Client: The lone phenylalanine in this site sits on a helix, among leucines and charged residues. The target is a DUF3240 domain-containing protein from Sterolibacteriaceae, and the design is an 85-residue minibinder.

Target: MRPDSDACLKLILPRALEEQVVEFLLHRPQLAGAFVACAVDGHGSSRFMVSAGEEVRGRTERVKIEILTREDMARELVQELRALLPDTNVSYWITAVLAAGSFS

Starting binder: DEEIKKILLLEIADEIEDVALALGFYINNANFLKKKIKEAAENGSDEEKYESYKKQFEFALKKIFKYGKRFQILLKIYIKVLKIN

In silico complex, binder last:
């Protein structure tokens, strides 16, 4: 984990792209410090629904990836991912991190 | 029966879409890396960066080949299921 992390980049993406985005992040360790991924269900928003089955259930099969890094590096990751995933249903936001660390 | 056939076609179509997303990602990544390799060669940048980009490019090409084969297989299965009465 980067000791100077001050931001968390959060990505919501189709489950089908999890492997690809994780591989992308692993190839950029200087930009993507520590990150985690979890399965999530999207609700309510039509931009999270991609099939008739999902529309009936009102849920989407998504992955949330959270990346702890510097704000400037988070913004660079977003720019690169936009270029690799044009016209893809990916949502993101960046939050400030007051403190980050590891006990080891 | 006809209801099972419809369900199968929808499932295969969903998998085709998923594979197309992955394939598109690797094609775009390969194009990006090709530009980086060209820039590194022209500017005489760090040999370590140049070799890293080439390794990543080769990886992307292997993935394009893998997902390209899967895409072709899924298209053949879809067409075969379409022809079932």

Consultant: Every structure and outcome here is computed, with nothing measured at the bench. Binder helix 1 lies against target A16, L17, Q20, L84 and L85, while helix 2 meets target E19, Q20, E23 and H27. Residues not marked as the target's are the binder's.

Client: Y26 touches target Q20 and E23, and Q56 rests on target H27. Does Y26Q/Q56E bind more tightly or more loosely than the start?

Consultant: More tightly, by prediction, so it becomes the running best. Q26 hydrogen-bonds to target Q20, E56 adds a salt bridge to target R28, and F25 gains target V21 and F24. Charge pairing and closer packing may both help.

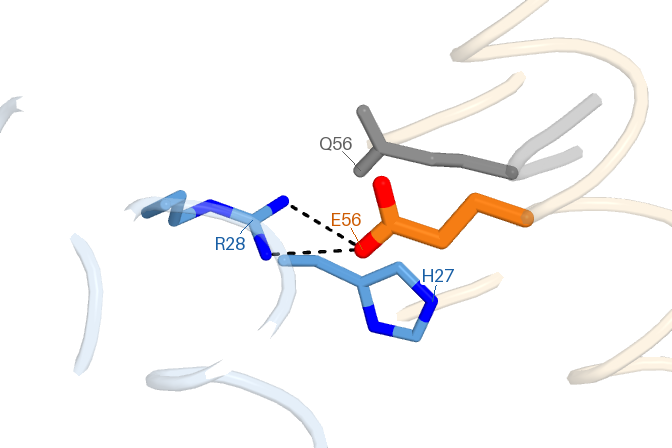
Q56E beside target H27 and R28, with the old side chain gray, the new orange and target residues blue. Throughout, dashed lines are the polar contacts of just the one model drawn; the discussion ignores those that don't recur across predictions.

Client: Q26 bonds to target Q20, and L33 grazes target R28. Evaluate Q26G/L33P.

Consultant: It probably underperforms the running best. G26 holds target Q20 through its backbone, but F25 loses target F24. Glycine and proline both tend to destabilize helices, a likely cause.

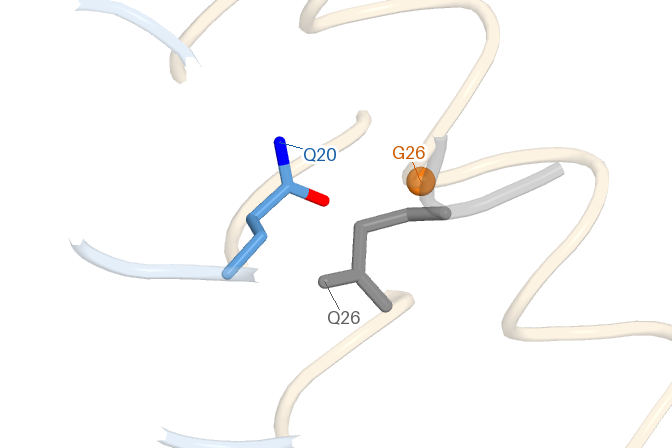
Q26G beside target Q20.

Client: L21 contacts target P14 and L17, K63 pairs with target E19 and E23, and Y67 bonds to target Q20. Does L21F/K63R/Y67Q weaken binding?

Consultant: Yes, it is predicted to be far weaker. No reliable pose emerges, so contacts cannot explain why.

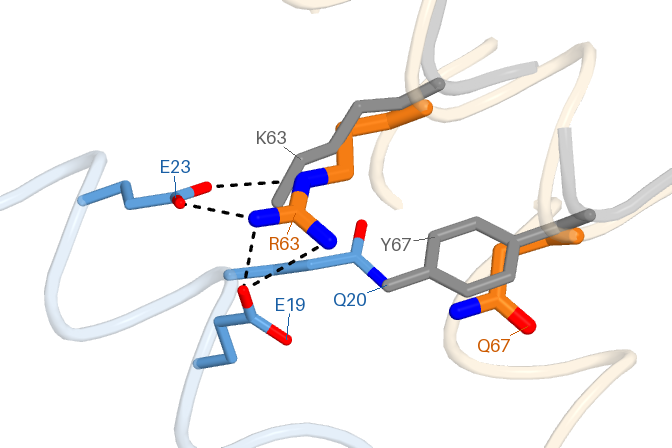
K63R/Y67Q near target E19, Q20 and E23.

Client: F25 nestles among target Q20, V21, F24, L84 and L85, F59 grazes target E23, and L10 has no lasting contact. Tighter or looser after L10A/F25L/F59I?

Consultant: Far looser, as modelled, with no dependable placement. Leucine may underfill the ring's hydrophobic seat, though the other edits could contribute.

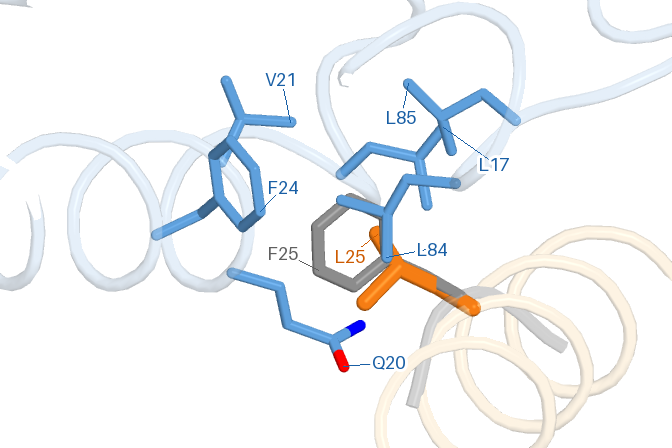
F25L among target V21, F24, L84 and L85.

Client: E11 has no steady partner, L21 covers target P14 and L17, and F59 skims target E23. Does E11A/L21V/F59Y bind more tightly or more loosely?

Consultant: More loosely, in the prediction. Y59 gains a hydrogen bond to target E23, but V21 loses target P14. Valine may be too short there.

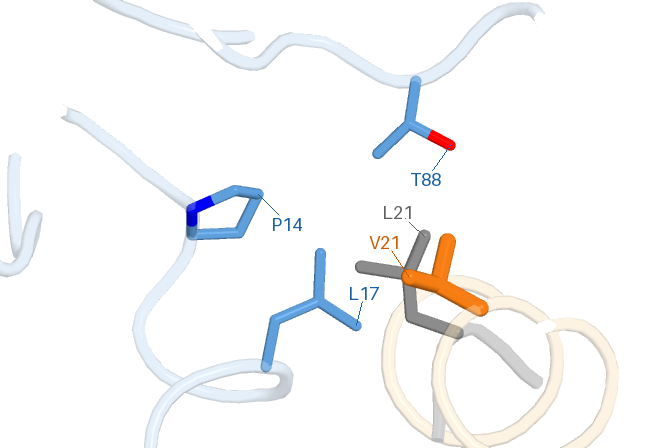
L21V near target P14 and L17.

Client: F32 lies against target E80 and L84, E56 pairs with target R28, and Y67 bonds to target Q20. Evaluate F32W/E56K/Y67F.

Consultant: It probably falls short of the running best. W32 merely brushes target R28, K56 loses the salt bridge, and F67 lacks the hydrogen-bonding hydroxyl. Any of these could matter.

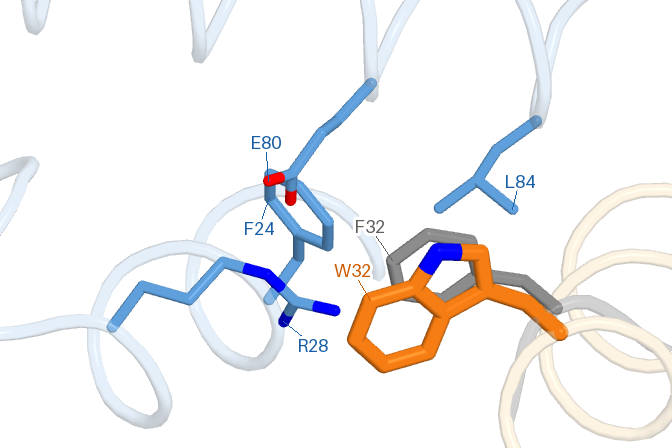
F32W near target R28, E80 and L84.

Client: With F32 on target E80 and L84, and L33 just reaching target R28, does F32G/L33F weaken binding?

Consultant: Yes, weaker binding is expected. G32 loses that packing, F33 adds none, and E56's salt bridge disappears. The ring next door apparently cannot compensate.

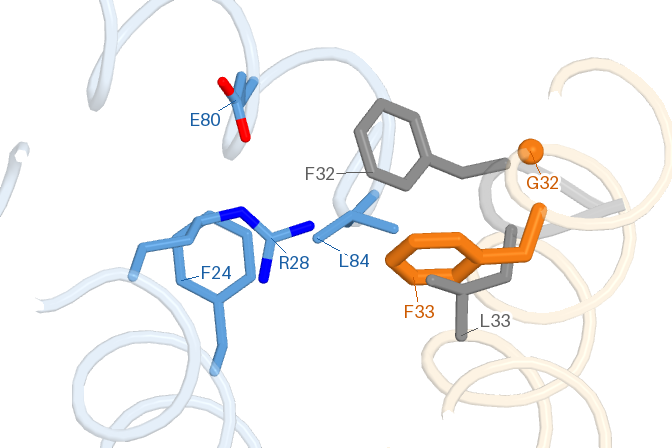
F32G/L33F near target R28, E80 and L84.

Client: L21 meets target P14 and L17, K63 target E19 and E23, and Y67 target Q20. Tighter or looser after L21F/K63F/Y67R?

Consultant: Far looser by prediction, without a trustworthy pose. Phenylalanine cannot replace lysine's charge. Both variants containing L21F fare badly, suggesting crowding, but both also alter K63 and Y67.

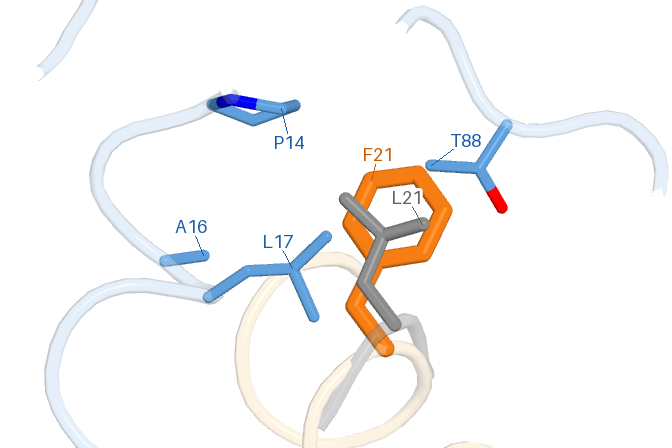
L21F near target P14 and L17.

Client: D14 grazes target R57, A22 touches target Q20, and E56 meets target H27 and R28. Does D14S/A22L/E56L bind more tightly or more loosely?

Consultant: More loosely, as computed. L22 adds target L17, but L56 cannot pair with target R28, and F25, N29 and F32 lose some packing. Those losses seem to outweigh the gain.

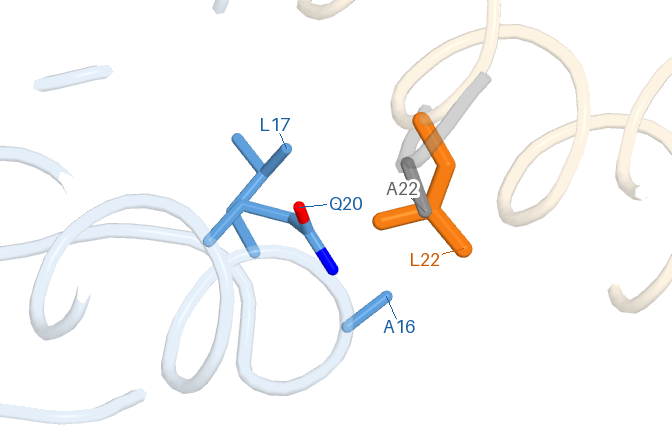
A22L near target L17 and Q20.

Client: N29 touches target L84, F59 brushes target E23, and E39 has no stable contact. Evaluate N29L/E39A/F59H.

Consultant: It probably outperforms the running best by a wide margin, and replaces it. L29 spans target F24 and L84, H59 hydrogen-bonds to target E23, and D14 and E17 pair with target R59 and R57, respectively. Leucine plausibly suits the greasy patch and histidine the acid, though neither is isolated.

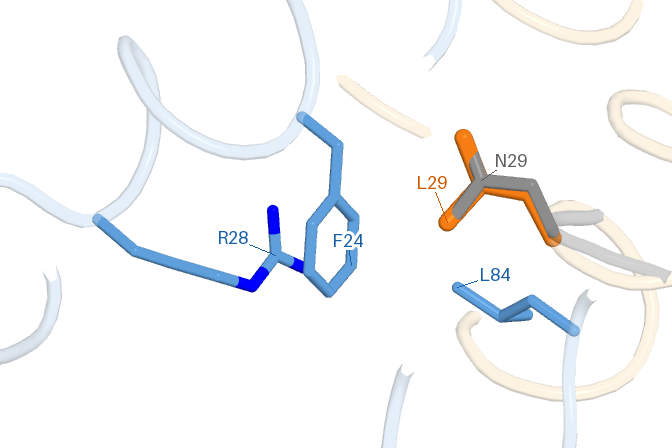
N29L near target F24 and L84.

Client: A22 touches target Q20, F32 now contacts only target L84, and K80 lacks a steady partner. Does A22I/F32M/K80R weaken binding?

Consultant: No, it is predicted stronger and becomes the running best. I22 keeps target Q20, M32 reaches target E80 and L84, and K36 pairs with target E80. K63 takes over from Y67 at target Q20. Flexible methionine may fit this edge better, though the edits come together.

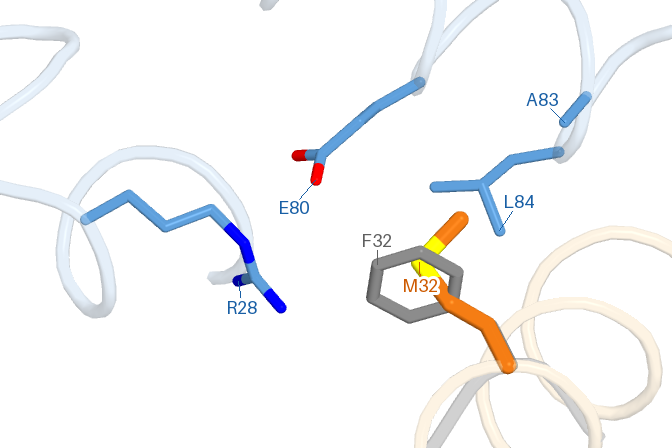
F32M near target E80 and L84.

Client: I22 rests on target Q20, while F25 and L29 share target F24 and L84. Tighter or looser after I22Y/F25L/L29H?

Consultant: Far looser is the prediction, and the binder's placement is uncertain. Shrinking F25 and making L29 polar could undo the hydrophobic center.

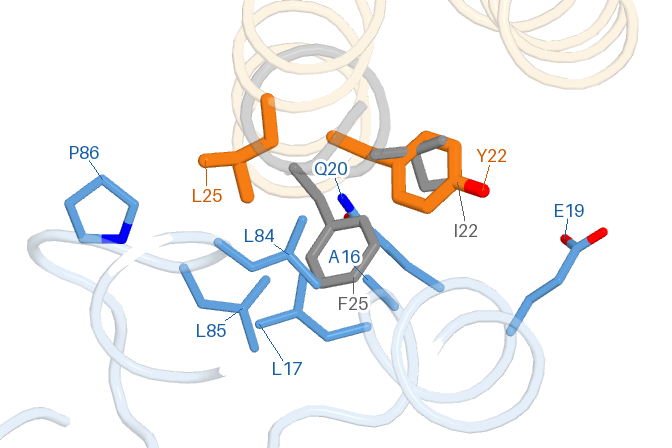
I22Y/F25L near target Q20, L84 and L85.

Client: L33 skims target R28, E56 meets target H27 and R28, and K63 engages target E19, Q20 and E23. Does L33V/E56D/K63R bind more tightly or more loosely?

Consultant: Far more loosely, as modelled. The salt bridges survive, although R63 loses the hydrogen bond to target Q20. The contacts don't explain so large a drop.

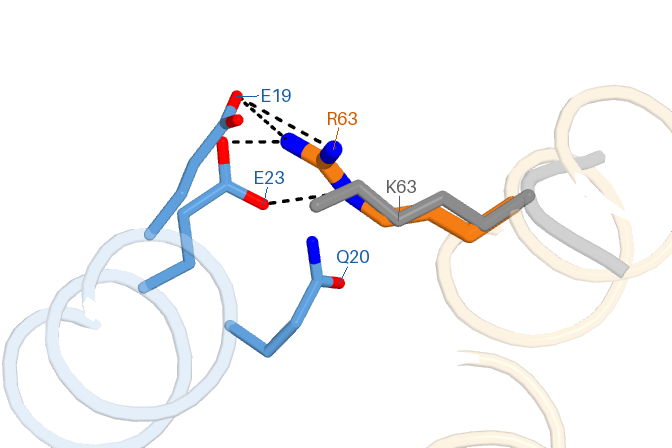
K63R near target E19, Q20 and E23.

Client: F25 fills the patch around target F24, and K63 bridges target E19 and E23. Evaluate F25M/K63R.

Consultant: It probably underperforms the running best. M25 misses target F24, R63 loses target E19, and D14 and D18 release target R59. Losing contact between aromatic rings may be part of the cost.

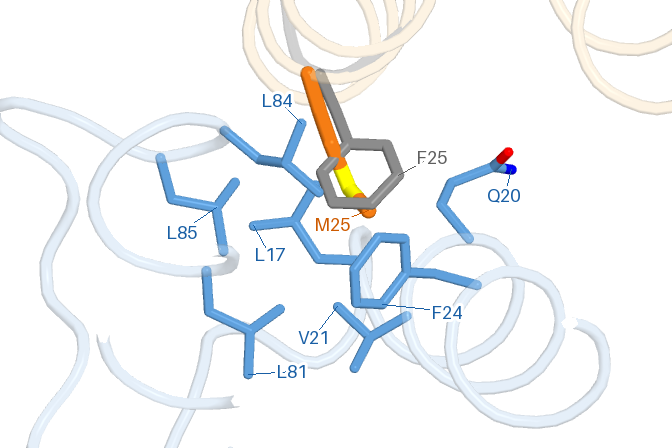
F25M among target V21, F24, L84 and L85.

Client: E17 pairs with target R57 and R59, and N28 hydrogen-bonds to target L84's backbone. Does E17P/N28D weaken binding?

Consultant: Yes, predicted binding is weaker. P17 loses the salt bridges and may distort the helix. D28 still touches target L84 but drops the bond, presumably because aspartate lacks asparagine's donor group.

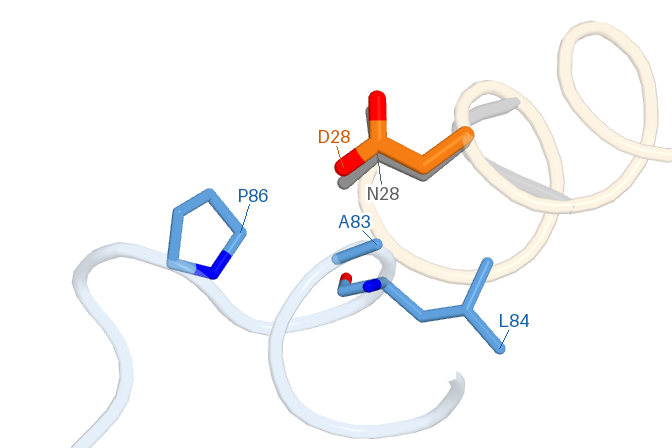
N28D near target A83, L84 and P86.

Client: E17 holds target R57 and R59, E56 holds target H27 and R28, and Y67 now only skirts target E19 and Q20. Tighter or looser after E17Q/E56D/Y67S?

Consultant: Far looser, as computed. Q17 and S67 make no lasting contact, D56 scarcely reaches target H27, and D14 and K63 also lose charge pairing. Weakened electrostatics across the site is the likely cause.

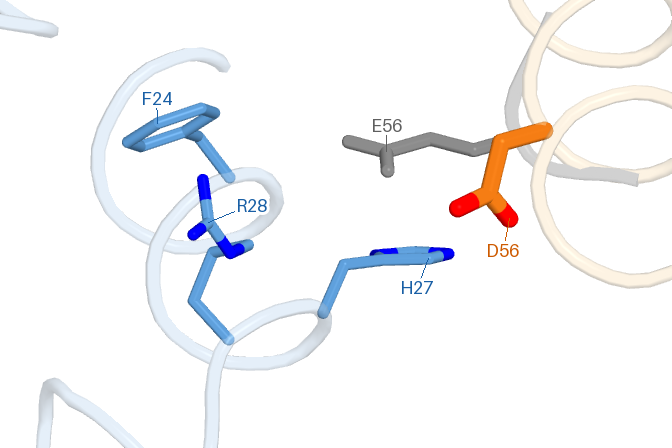
E56D near target H27 and R28.

Client: D14 pairs with target R57 and R59, and F25 sits against target Q20, V21, F24, L84 and L85. Does D14Q/F25E bind more tightly or more loosely?

Consultant: Far more loosely by prediction, with no credible pose. Burying a carboxylate among hydrophobic residues is probably costly, and Q14 gives up a charge that matches the arginines.

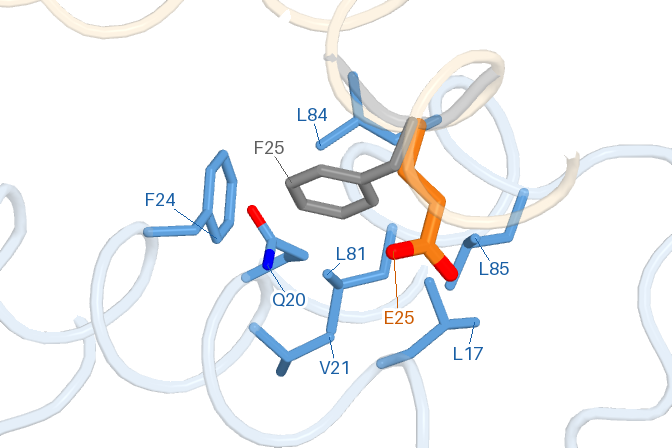
F25E, laid onto the earlier design's pose, among target V21, F24, L84 and L85.

Client: Which design is best overall?

Consultant: The one carrying A22I/Y26Q/N29L/F32M/E39A/Q56E/F59H/K80R. It is predicted to bind far better than the start, with a confidently modelled interface.

Final binder: DEEIKKILLLEIADEIEDVALILGFQINLANMLKKKIKAAAENGSDEEKYESYKKEFEHALKKIFKYGKRFQILLKIYIRVLKIN

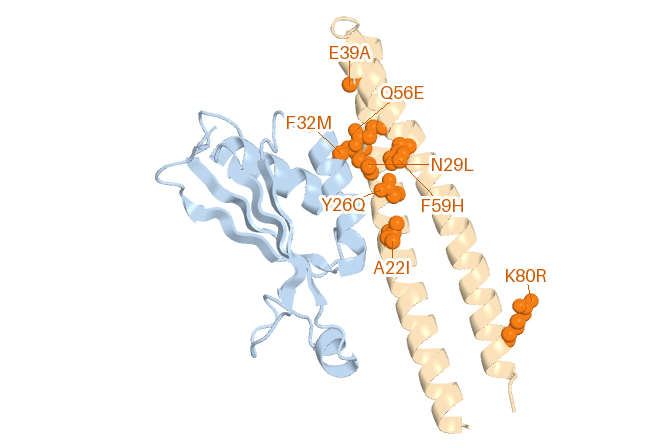
The final complex, target pale blue and binder pale orange, with side chains that differ from the start as orange spheres.

Client: What does this target want from a binder?

Consultant: The predictions favor a hydrophobic stripe on helix 1: aromatic F25 and aliphatic L29 against target F24 and L84, flanked by L21, I22 and M32. Amides at Q26 and N28 supply hydrogen bonds to target Q20 and the backbone of target L84.

Around that, they favor complementary polar partners: D14, E17 and D18 for the target's R57/R59 pair, K36 for target E80, E56 for target R28, H59 for target E23, and K63 for target E19 and E23.

They disfavor replacing F25, resizing L21, putting glycine or proline in helix 1, and removing paired charges. Even the conservative E56D and K63R appear only in poorer variants, although every variant combines edits, so individual blame remains an inference.